Designing a nanobody against a SnoaL-like protein

A histidine stands on a helix of the target, a SnoaL-like domain-containing protein from Alphaproteobacteria, close to a strand whose backbone is available for pairing. The binder, a 124-residue nanobody, reaches both. Every structure and binding effect described here comes from computation, with nothing measured.

Target sequence: MAVPTEDEIRHFLHEQIELWNAGKREEQTALYRRFAAKELVIEYVGQPVGDGWRTFEHMWDTFGGKVRVEVDLMLVNGSEGACHHRNLRLASGVVNPSIETYRFEEGRLFIRYFYVPTPVQ

Starting nanobody: QVQLVESGGGLVQAGGSLTLSCVASGRTSNIYTMGWFRQAPGKEREFVAAIRWSSGITNYADSVKGRFTISRDDAKNTVYLQMNSLKPEETAVYYCAALVVERRGNIEIFHDYWGQGTQVTVSS

The two are predicted to dock like this:
């Protein structure tokens, strides 16, 4: 895929949350493969960067259906985006904030998750 | 800028059914999500169900899947919660919530709005 336009990035950012909250794993995976066909990088800031697709699958395996994401703020500028989310753990009601940045290149997606210094398990 | 008014609460016996509704008024053109939360006495408010306004895609708390159905009437700016097979532990105040997006150039800001709540009491 060519470098996404700002509108395509906005669509990605909205759609990925909707699919996550709906538990639509296969559909969200397809969305990510469309934007990250060549490479997916997911960094939890302060932790080593591993394989992006393994991280993606681990997030689903661990938190899929157990965490609802509420959007507070979404910004798109050129080929980059930034979001502020509230991540609600459904069983406990605990809410954890995150800030996420997204950088899109041709077929490549680089995501950085910023959260409290002590990682939420 | 958005007002939410719930209705349909009341007393129902365990195993019974009840339909809640919530009407949004005011600046409703940018509703992103509407949904329901509930709060029992002495407990934290918990998520029940939500519907993404543009797509109609729904999501539910595990405790209510298969028994509760959220739906919308786009023309009336109304969301419904059909509650079947009600259990006494579902006694709570049910709150309608809406997430409304404000767009300023390259930024989208999301605002929460809440109704006053409607009491649902499920007797054993």
């Amino acid at each position: 895929m060519a470098v996404p336009t700002e509108d395509e990035i906005r669509h990605f950012l909205h759609e990925q949350i909707e699919l996550w909250n709906a538990g639509k794993r296969e559909e969200q995976t397809a969305l990510y493969r469309r934007f990250a066909a060549k490479e997916l990088v997911i960094e939890y800031v302060g932790q080593p960067v591993g394989d992006g697709w393994r991280t993606f699958e681990h997030m689903w395996d661990t938190f899929g259906g157990k965490v609802r994401v509420e959007v507070d703020l979404m910004l798109v500028n050129g080929s980059e985006g930034a979001c502020h989310h509230r991540n609600l753990r459904l069983a406990s009601g605990v809410v954890n904030p995150s800030i996420e940045t997204y950088r899109f290149e041709e077929g490549r997606l680089f995501i950085r998750y910023f959260y409290v210094p002590t990682p939420v398990q | 800028q958005v007002q939410l008014v719930e209705s349909g609460g009341g007393l129902v016996q365990a195993g019974g059914s009840l339909t809640l509704s919530c009407v949004a008024s005011g600046r409703t053109s940018n509703i992103y999500t509407m949904g329901w939360f509930r709060q029992a006495p002495g407990k934290e408010r918990e998520f029940v169900a939500a519907i993404r306004w543009s797509s109609g895609i729904t999501n539910y708390a595990d405790s209510v899947k298969g028994r509760f159905t959220i739906s919308r009437d786009d023309a009336k700016n109304t969301v419904y919660l059909q509650m079947n097979s009600l259990k006494p532990e579902e006694t709570a105040v049910y709150y309608c919530a809406a997430l409304v997006v404000e767009r300023r150039g390259n930024i989208e800001i999301f605002h929460d709005y809440w109704g006053q709540g409607t009491q649902v009491t499920v007797s054993s």

Residues are numbered sequentially along each chain, without an antibody numbering scheme. The histidine is the target's H14, contacted by the binder's Y32 in CDR1 and E108 and F110 in CDR3. CDR3 also pairs with the target strand through backbone hydrogen bonds at D72, M74 and V76. CDR2 meets the target's E18, N21 and R68, while the binder's framework residue F47 rests against the target's R68 and L90. Each candidate is made from, and compared with, the best design so far, called the baseline.

In the model, Y32W in CDR1 appears to compromise binding. Tyrosine both lies against the target's H14 and hydrogen bonds to it, whereas tryptophan keeps only the packing. The binder's F110 also loses its packing on the target's H14 and L73. New contacts from the binder's F47 and N59 apparently do not compensate, and the baseline stands.

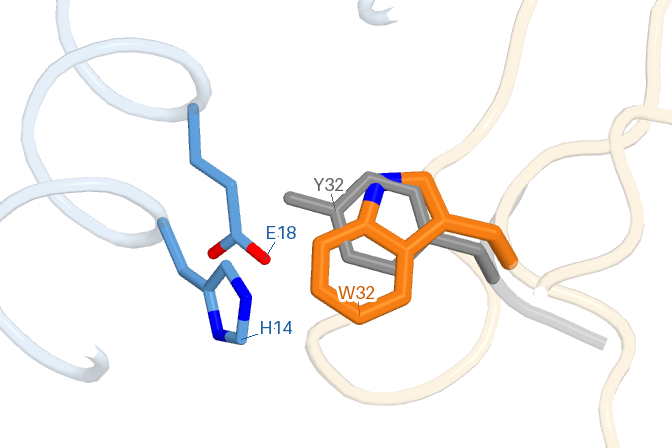
Y32W near the target's H14 and E18, with the old side chain gray, the new one orange and target residues blue. These views use one predicted model apiece and draw its polar contacts as dashes; the text counts only contacts that most of the models share.

For the F110L variant, predicted binding is far worse. In the baseline, this CDR3 phenylalanine sits against the target's H14, V71, D72 and L73, and its backbone pairs with D72. With leucine, no reliable complex emerges. A smaller, branched side chain probably cannot reproduce the broad face of the ring, and the candidate is dropped.

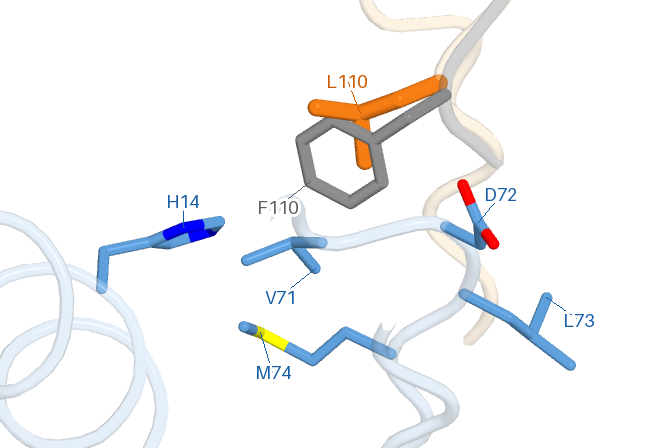
F110L among the target's H14, V71, D72, L73 and M74.

With R52S in CDR2, the nanobody is predicted to bind about as tightly as the baseline. Arginine packs against the target's E18 and forms a salt bridge with it. Serine offers a hydrogen bond instead, while the binder's I57 loses its packing on E18. A small polar partner seems sufficient for this glutamate, but without a gain the substitution is not adopted.

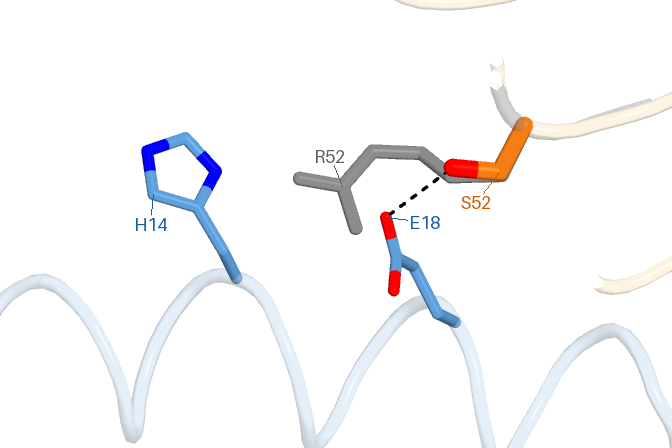
R52S beside the target's H14 and E18.

By calculation, Y32R appears to compromise binding severely. The tyrosine's packing and hydrogen bond at the target's H14 give way to a complex that cannot be modelled with confidence. Arginine can donate hydrogen bonds, but its flexible, charged side chain may be a poor stand-in for a phenol ring. Tyrosine stays.

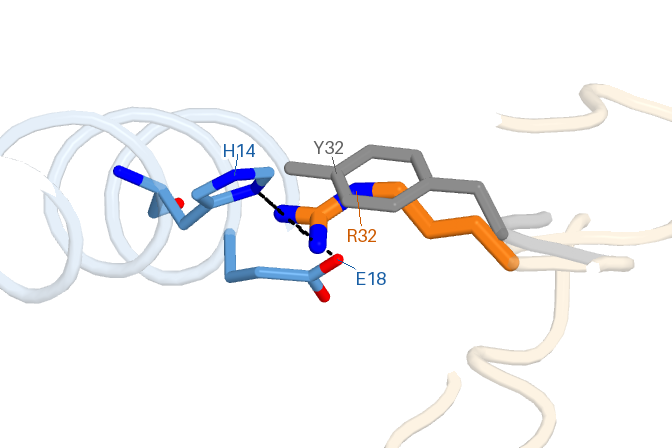
Y32R near the target's H14 and E18.

For F110V, the computed interface is far worse, and no dependable binding position is found. Valine is hydrophobic but probably too short to bridge the target's H14 and the strand around V71 as phenylalanine does. The baseline is unchanged.

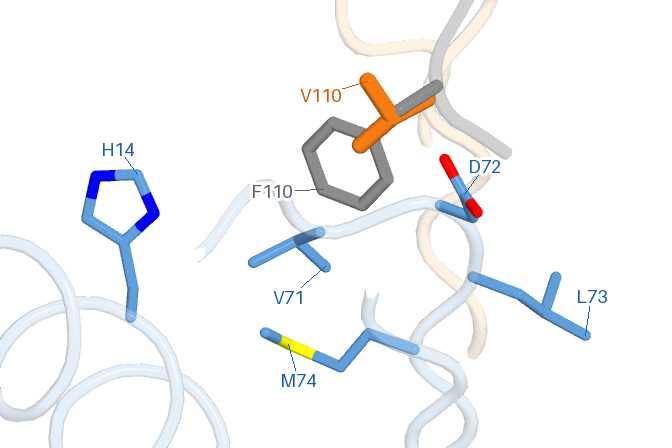
F110V with the target's H14 and strand residues V71 to M74.

With A50Y in CDR2, the nanobody is expected to bind far more loosely. Alanine only grazes the target's R68, and the tyrosine variant yields no trustworthy complex. A plausible reading is that there is no room for a ring here, so alanine is retained.

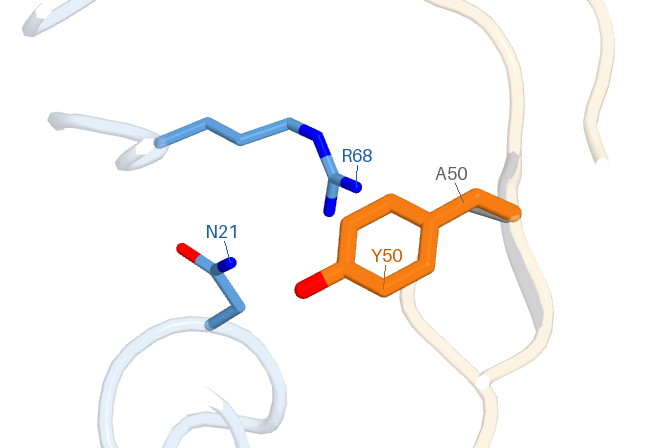
A50Y, overlaid on the earlier design's pose, near the target's N21 and R68.

In the prediction, Y32K appears to weaken binding greatly. As with arginine, the model cannot settle on a placement for the nanobody. Lysine has neither the ring nor the hydroxyl that tyrosine presents to the target's H14, and it brings a charge that may be costly to bury. It is not kept.

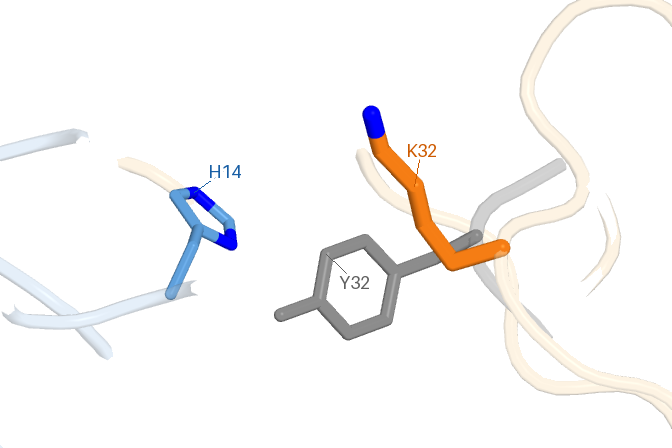
Y32K next to the target's H14.

For the candidate combining N106D and F110L in CDR3, modelled binding is far worse, with no convincing complex. In the baseline, the binder's N106 lies against the target's V76 and pairs with its backbone, while F110 pairs further along the same strand. F110L alone has a similar effect, so little can be learned about N106D. Neither is carried forward.

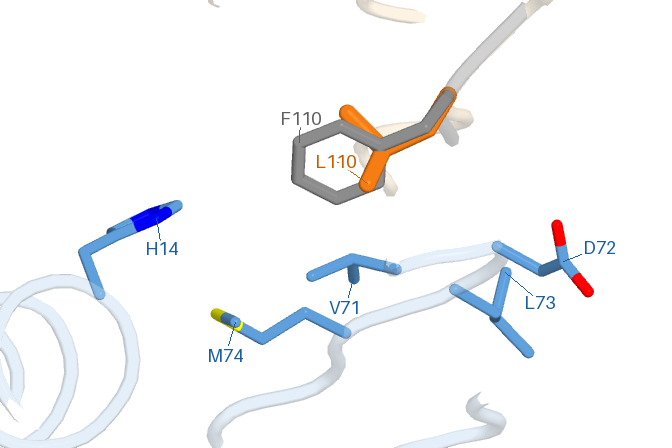
F110L, overlaid on the earlier design's pose, with the target's H14 and V71 to M74.

With S55D and I57R in CDR2, predicted binding is far looser. Serine hydrogen bonds to the target's E18, whereas aspartate finds no lasting contact and may be repelled by that glutamate. Arginine gives up the isoleucine's packing on E18 for a salt bridge with the target's E15, which the binder's R52 now also reaches. The binder's F110 loses its packing on the target's L73. The loss cannot be assigned to either substitution, and both are discarded.

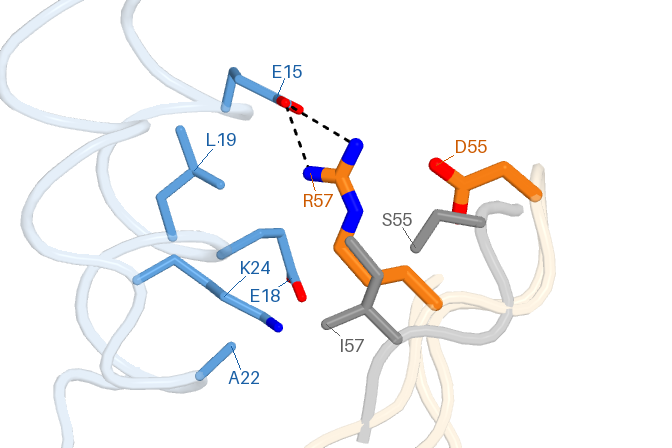
S55D and I57R near the target's E15, E18, L19, A22 and K24.

In the model, F110W appears to compromise binding severely. Tryptophan preserves aromatic character, yet gives no credible complex. Its double ring may be too large for the space phenylalanine occupies between the target's H14 and the strand. Phenylalanine remains.

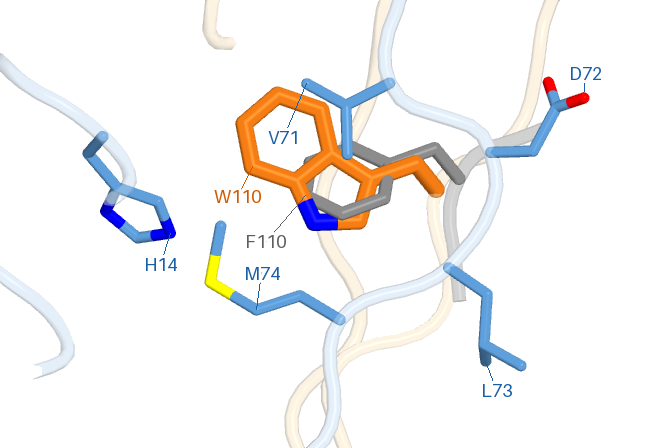
F110W among the target's H14, V71, D72, L73 and M74.

For R52M, the predicted interface is worse. Methionine still lies against the target's E18 but cannot form the arginine's salt bridge, and the binder's I57 loses its packing there. That I57 contact also disappears with the neutral R52S, so the likelier cause is the lack of a polar partner for E18 at this position. The baseline holds.

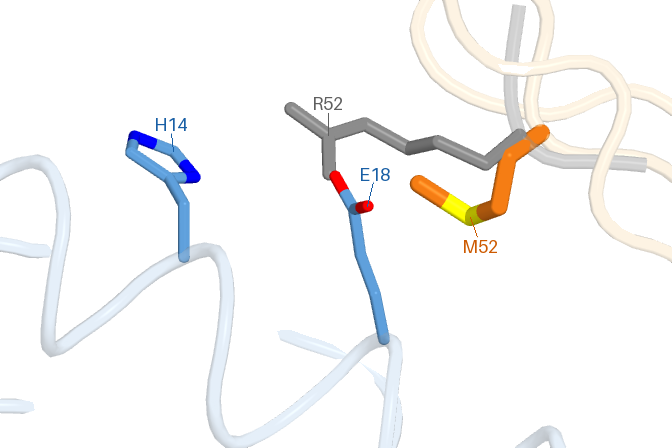
R52M beside the target's H14 and E18.

With N59S in CDR2, the nanobody is predicted to bind more tightly. Asparagine hydrogen bonds to the target's R68 and packs against N21. Serine keeps the hydrogen bond, though the packing is absent from this model. The contacts do not explain the gain, although a shorter side chain may fit more easily. This candidate becomes the baseline.

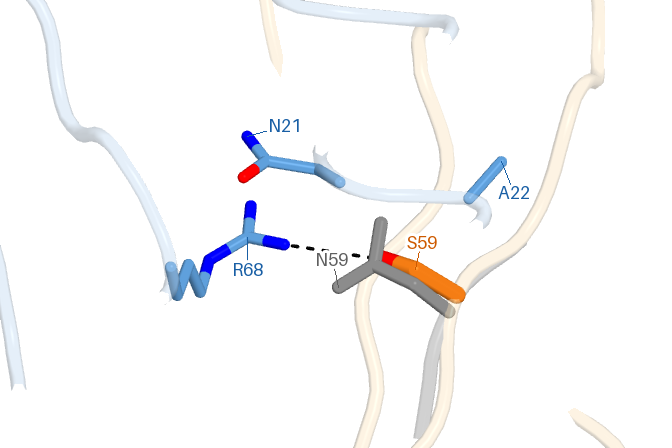
N59S near the target's N21, A22 and R68.

By calculation, Y32V in CDR1 together with L99V in CDR3 appears to weaken binding greatly. The binder's V32 makes no consistent target contact, and its R52 picks up a hydrogen bond to the target's H14. At binder position 99, leucine brushes the target's E70, V71 and R86, while valine brushes only E70. Losing the tyrosine is a likely contributor, given the other substitutions there, but the effects are not separated. Both are set aside.

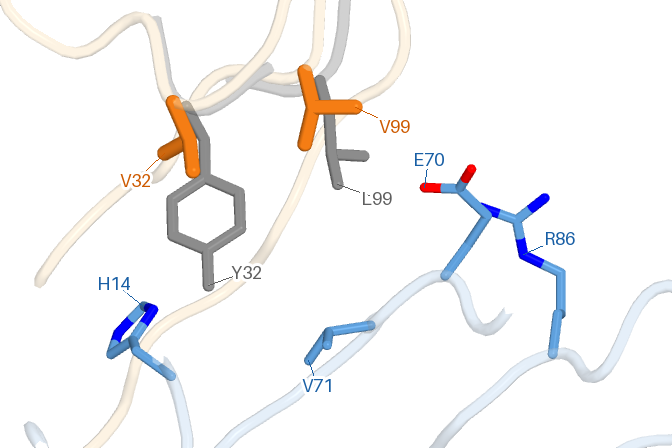
Y32V and L99V with the target's H14, E70, V71 and R86.

For F110Y, computed binding is worse. Tyrosine preserves the backbone pairing with the target's D72 and the packing on V71 and D72, but no longer packs against H14 or L73. The familiar ring shape may explain why a complex still forms, while the added hydroxyl seems to disturb the fit. Phenylalanine is kept.

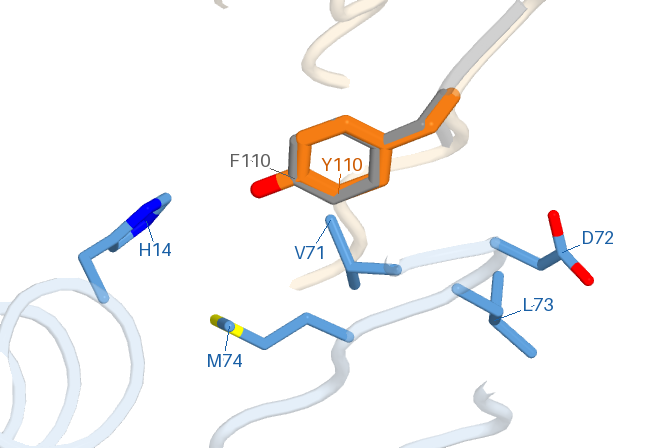
F110Y with the target's H14 and strand residues V71 to M74.

With R52S in CDR2 and D112N in CDR3, the nanobody is expected to bind more tightly. Serine replaces the salt bridge to the target's E18 with a hydrogen bond and still packs against it. The binder's D112 forms a salt bridge with the target's R86 but also sits near the like-charged D72, whereas asparagine only skims both. Since R52S alone was neutral, relief of that repulsion is a reasonable explanation. However, that comparison preceded N59S, and D112N is not tested alone. Both substitutions enter the baseline.

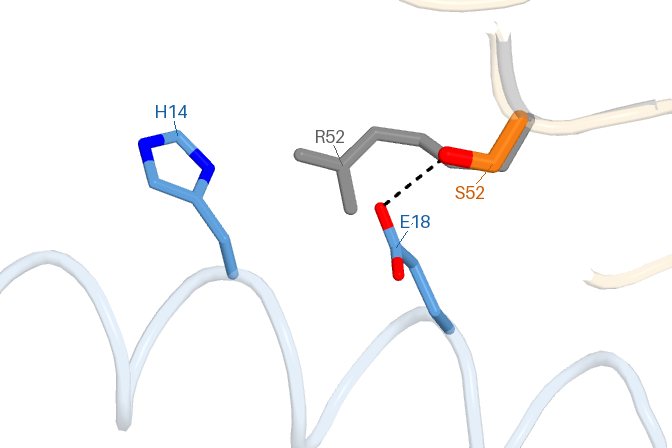
R52S next to the target's H14 and E18.

In the prediction, I57Y with S59E in CDR2 appears to compromise binding severely. Tyrosine packs against the target's E18, L19, A22 and K24, which isoleucine only brushes in the current baseline. Glutamate turns the serine's hydrogen bond to the target's R68 into a salt bridge and packs against N21 and R68. The serine's packing on the target's A22 is lost, as is that of the binder's S52 on E18. These mostly richer contacts do not account for so large a decline, though crowding or burial of charge might. The pair is rejected.

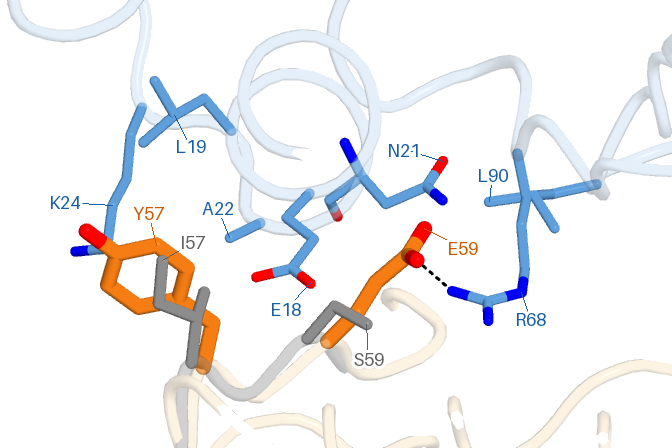
I57Y and S59E among the target's E18, L19, N21, A22, K24, R68 and L90.

For L99K in CDR3, the predicted interface binds better. Where leucine makes only glancing contact, lysine forms a salt bridge with the target's E70, hydrogen bonds to the backbone of V71 and packs against that valine. Its long chain and terminal amine suit this mix of hydrophobic and acidic surface, apparently outweighing the nearby positive charge of the target's R86. L99K joins the baseline.

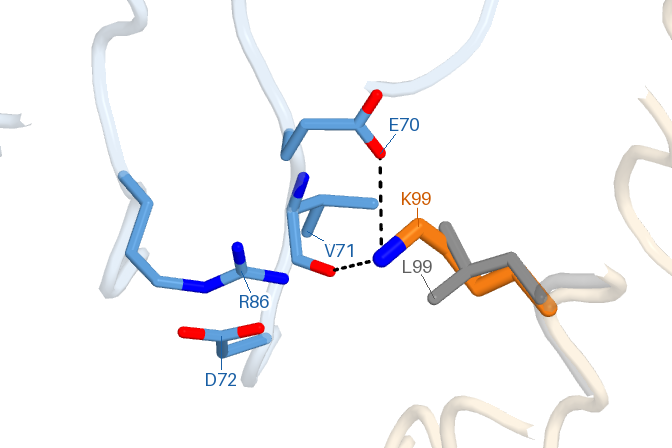
L99K with the target's E70, V71, D72 and R86.

With A50T in CDR2, the nanobody is predicted to bind more loosely. Threonine hydrogen bonds to the target's R68 and packs against it, where alanine scarcely reaches. The binder's S59 and E108 also gain contacts, with the target's N21 and R10 respectively. The contacts leave the decline unexplained, but both threonine and tyrosine fit the idea that space here is limited. Alanine stays.

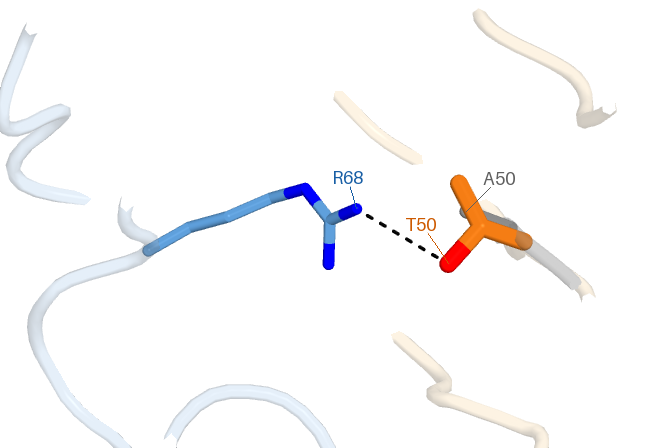
A50T beside the target's R68.

The best design carries R52S, N59S, L99K and D112N. Its interface is modelled with confidence, and its predicted binding is far better than that of the starting nanobody.

Final nanobody: QVQLVESGGGLVQAGGSLTLSCVASGRTSNIYTMGWFRQAPGKEREFVAAISWSSGITSYADSVKGRFTISRDDAKNTVYLQMNSLKPEETAVYYCAAKVVERRGNIEIFHNYWGQGTQVTVSS

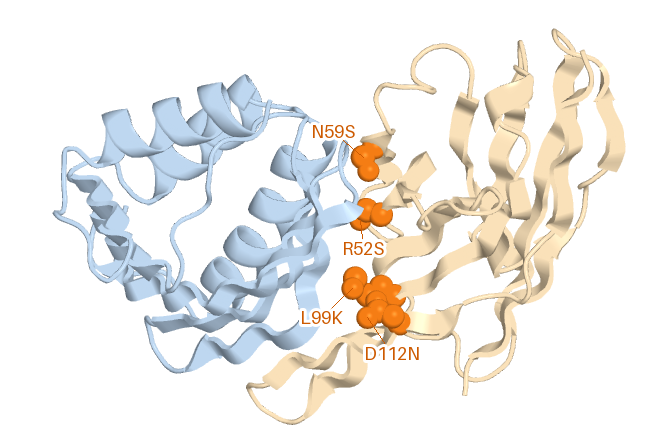
The whole final complex, with the target pale blue, the binder pale orange and side chains that differ from the start as orange spheres.

The predictions favor a binder that meets the target's H14 with well-fitted aromatic rings. Binder position 32 does best with tyrosine, which supplies both packing and a hydrogen bond, and position 110 with phenylalanine, which spans the histidine and the neighboring strand. Every replacement tried at either position, even another aromatic residue, lowers predicted binding. Backbone pairing from the binder's N106, E108 and F110 to the target's V76, M74 and D72 is present in both the starting and final designs, as is the packing of the binder's F47 on the target's R68 and L90.

Around this core, the predictions favor small side chains in CDR2: alanine at 50, serines at 52 and 55 to hydrogen bond with the target's E18, and serine at 59 facing its R68. In CDR3 they favor lysine at 99 for the target's E70 and, less certainly, a neutral residue at 112 near its D72. They argue against extra bulk at binder position 50, a nonpolar side chain at 52, and the paired substitutions S55D with I57R and I57Y with S59E. On this target, added contacts alone are an unreliable guide to predicted binding.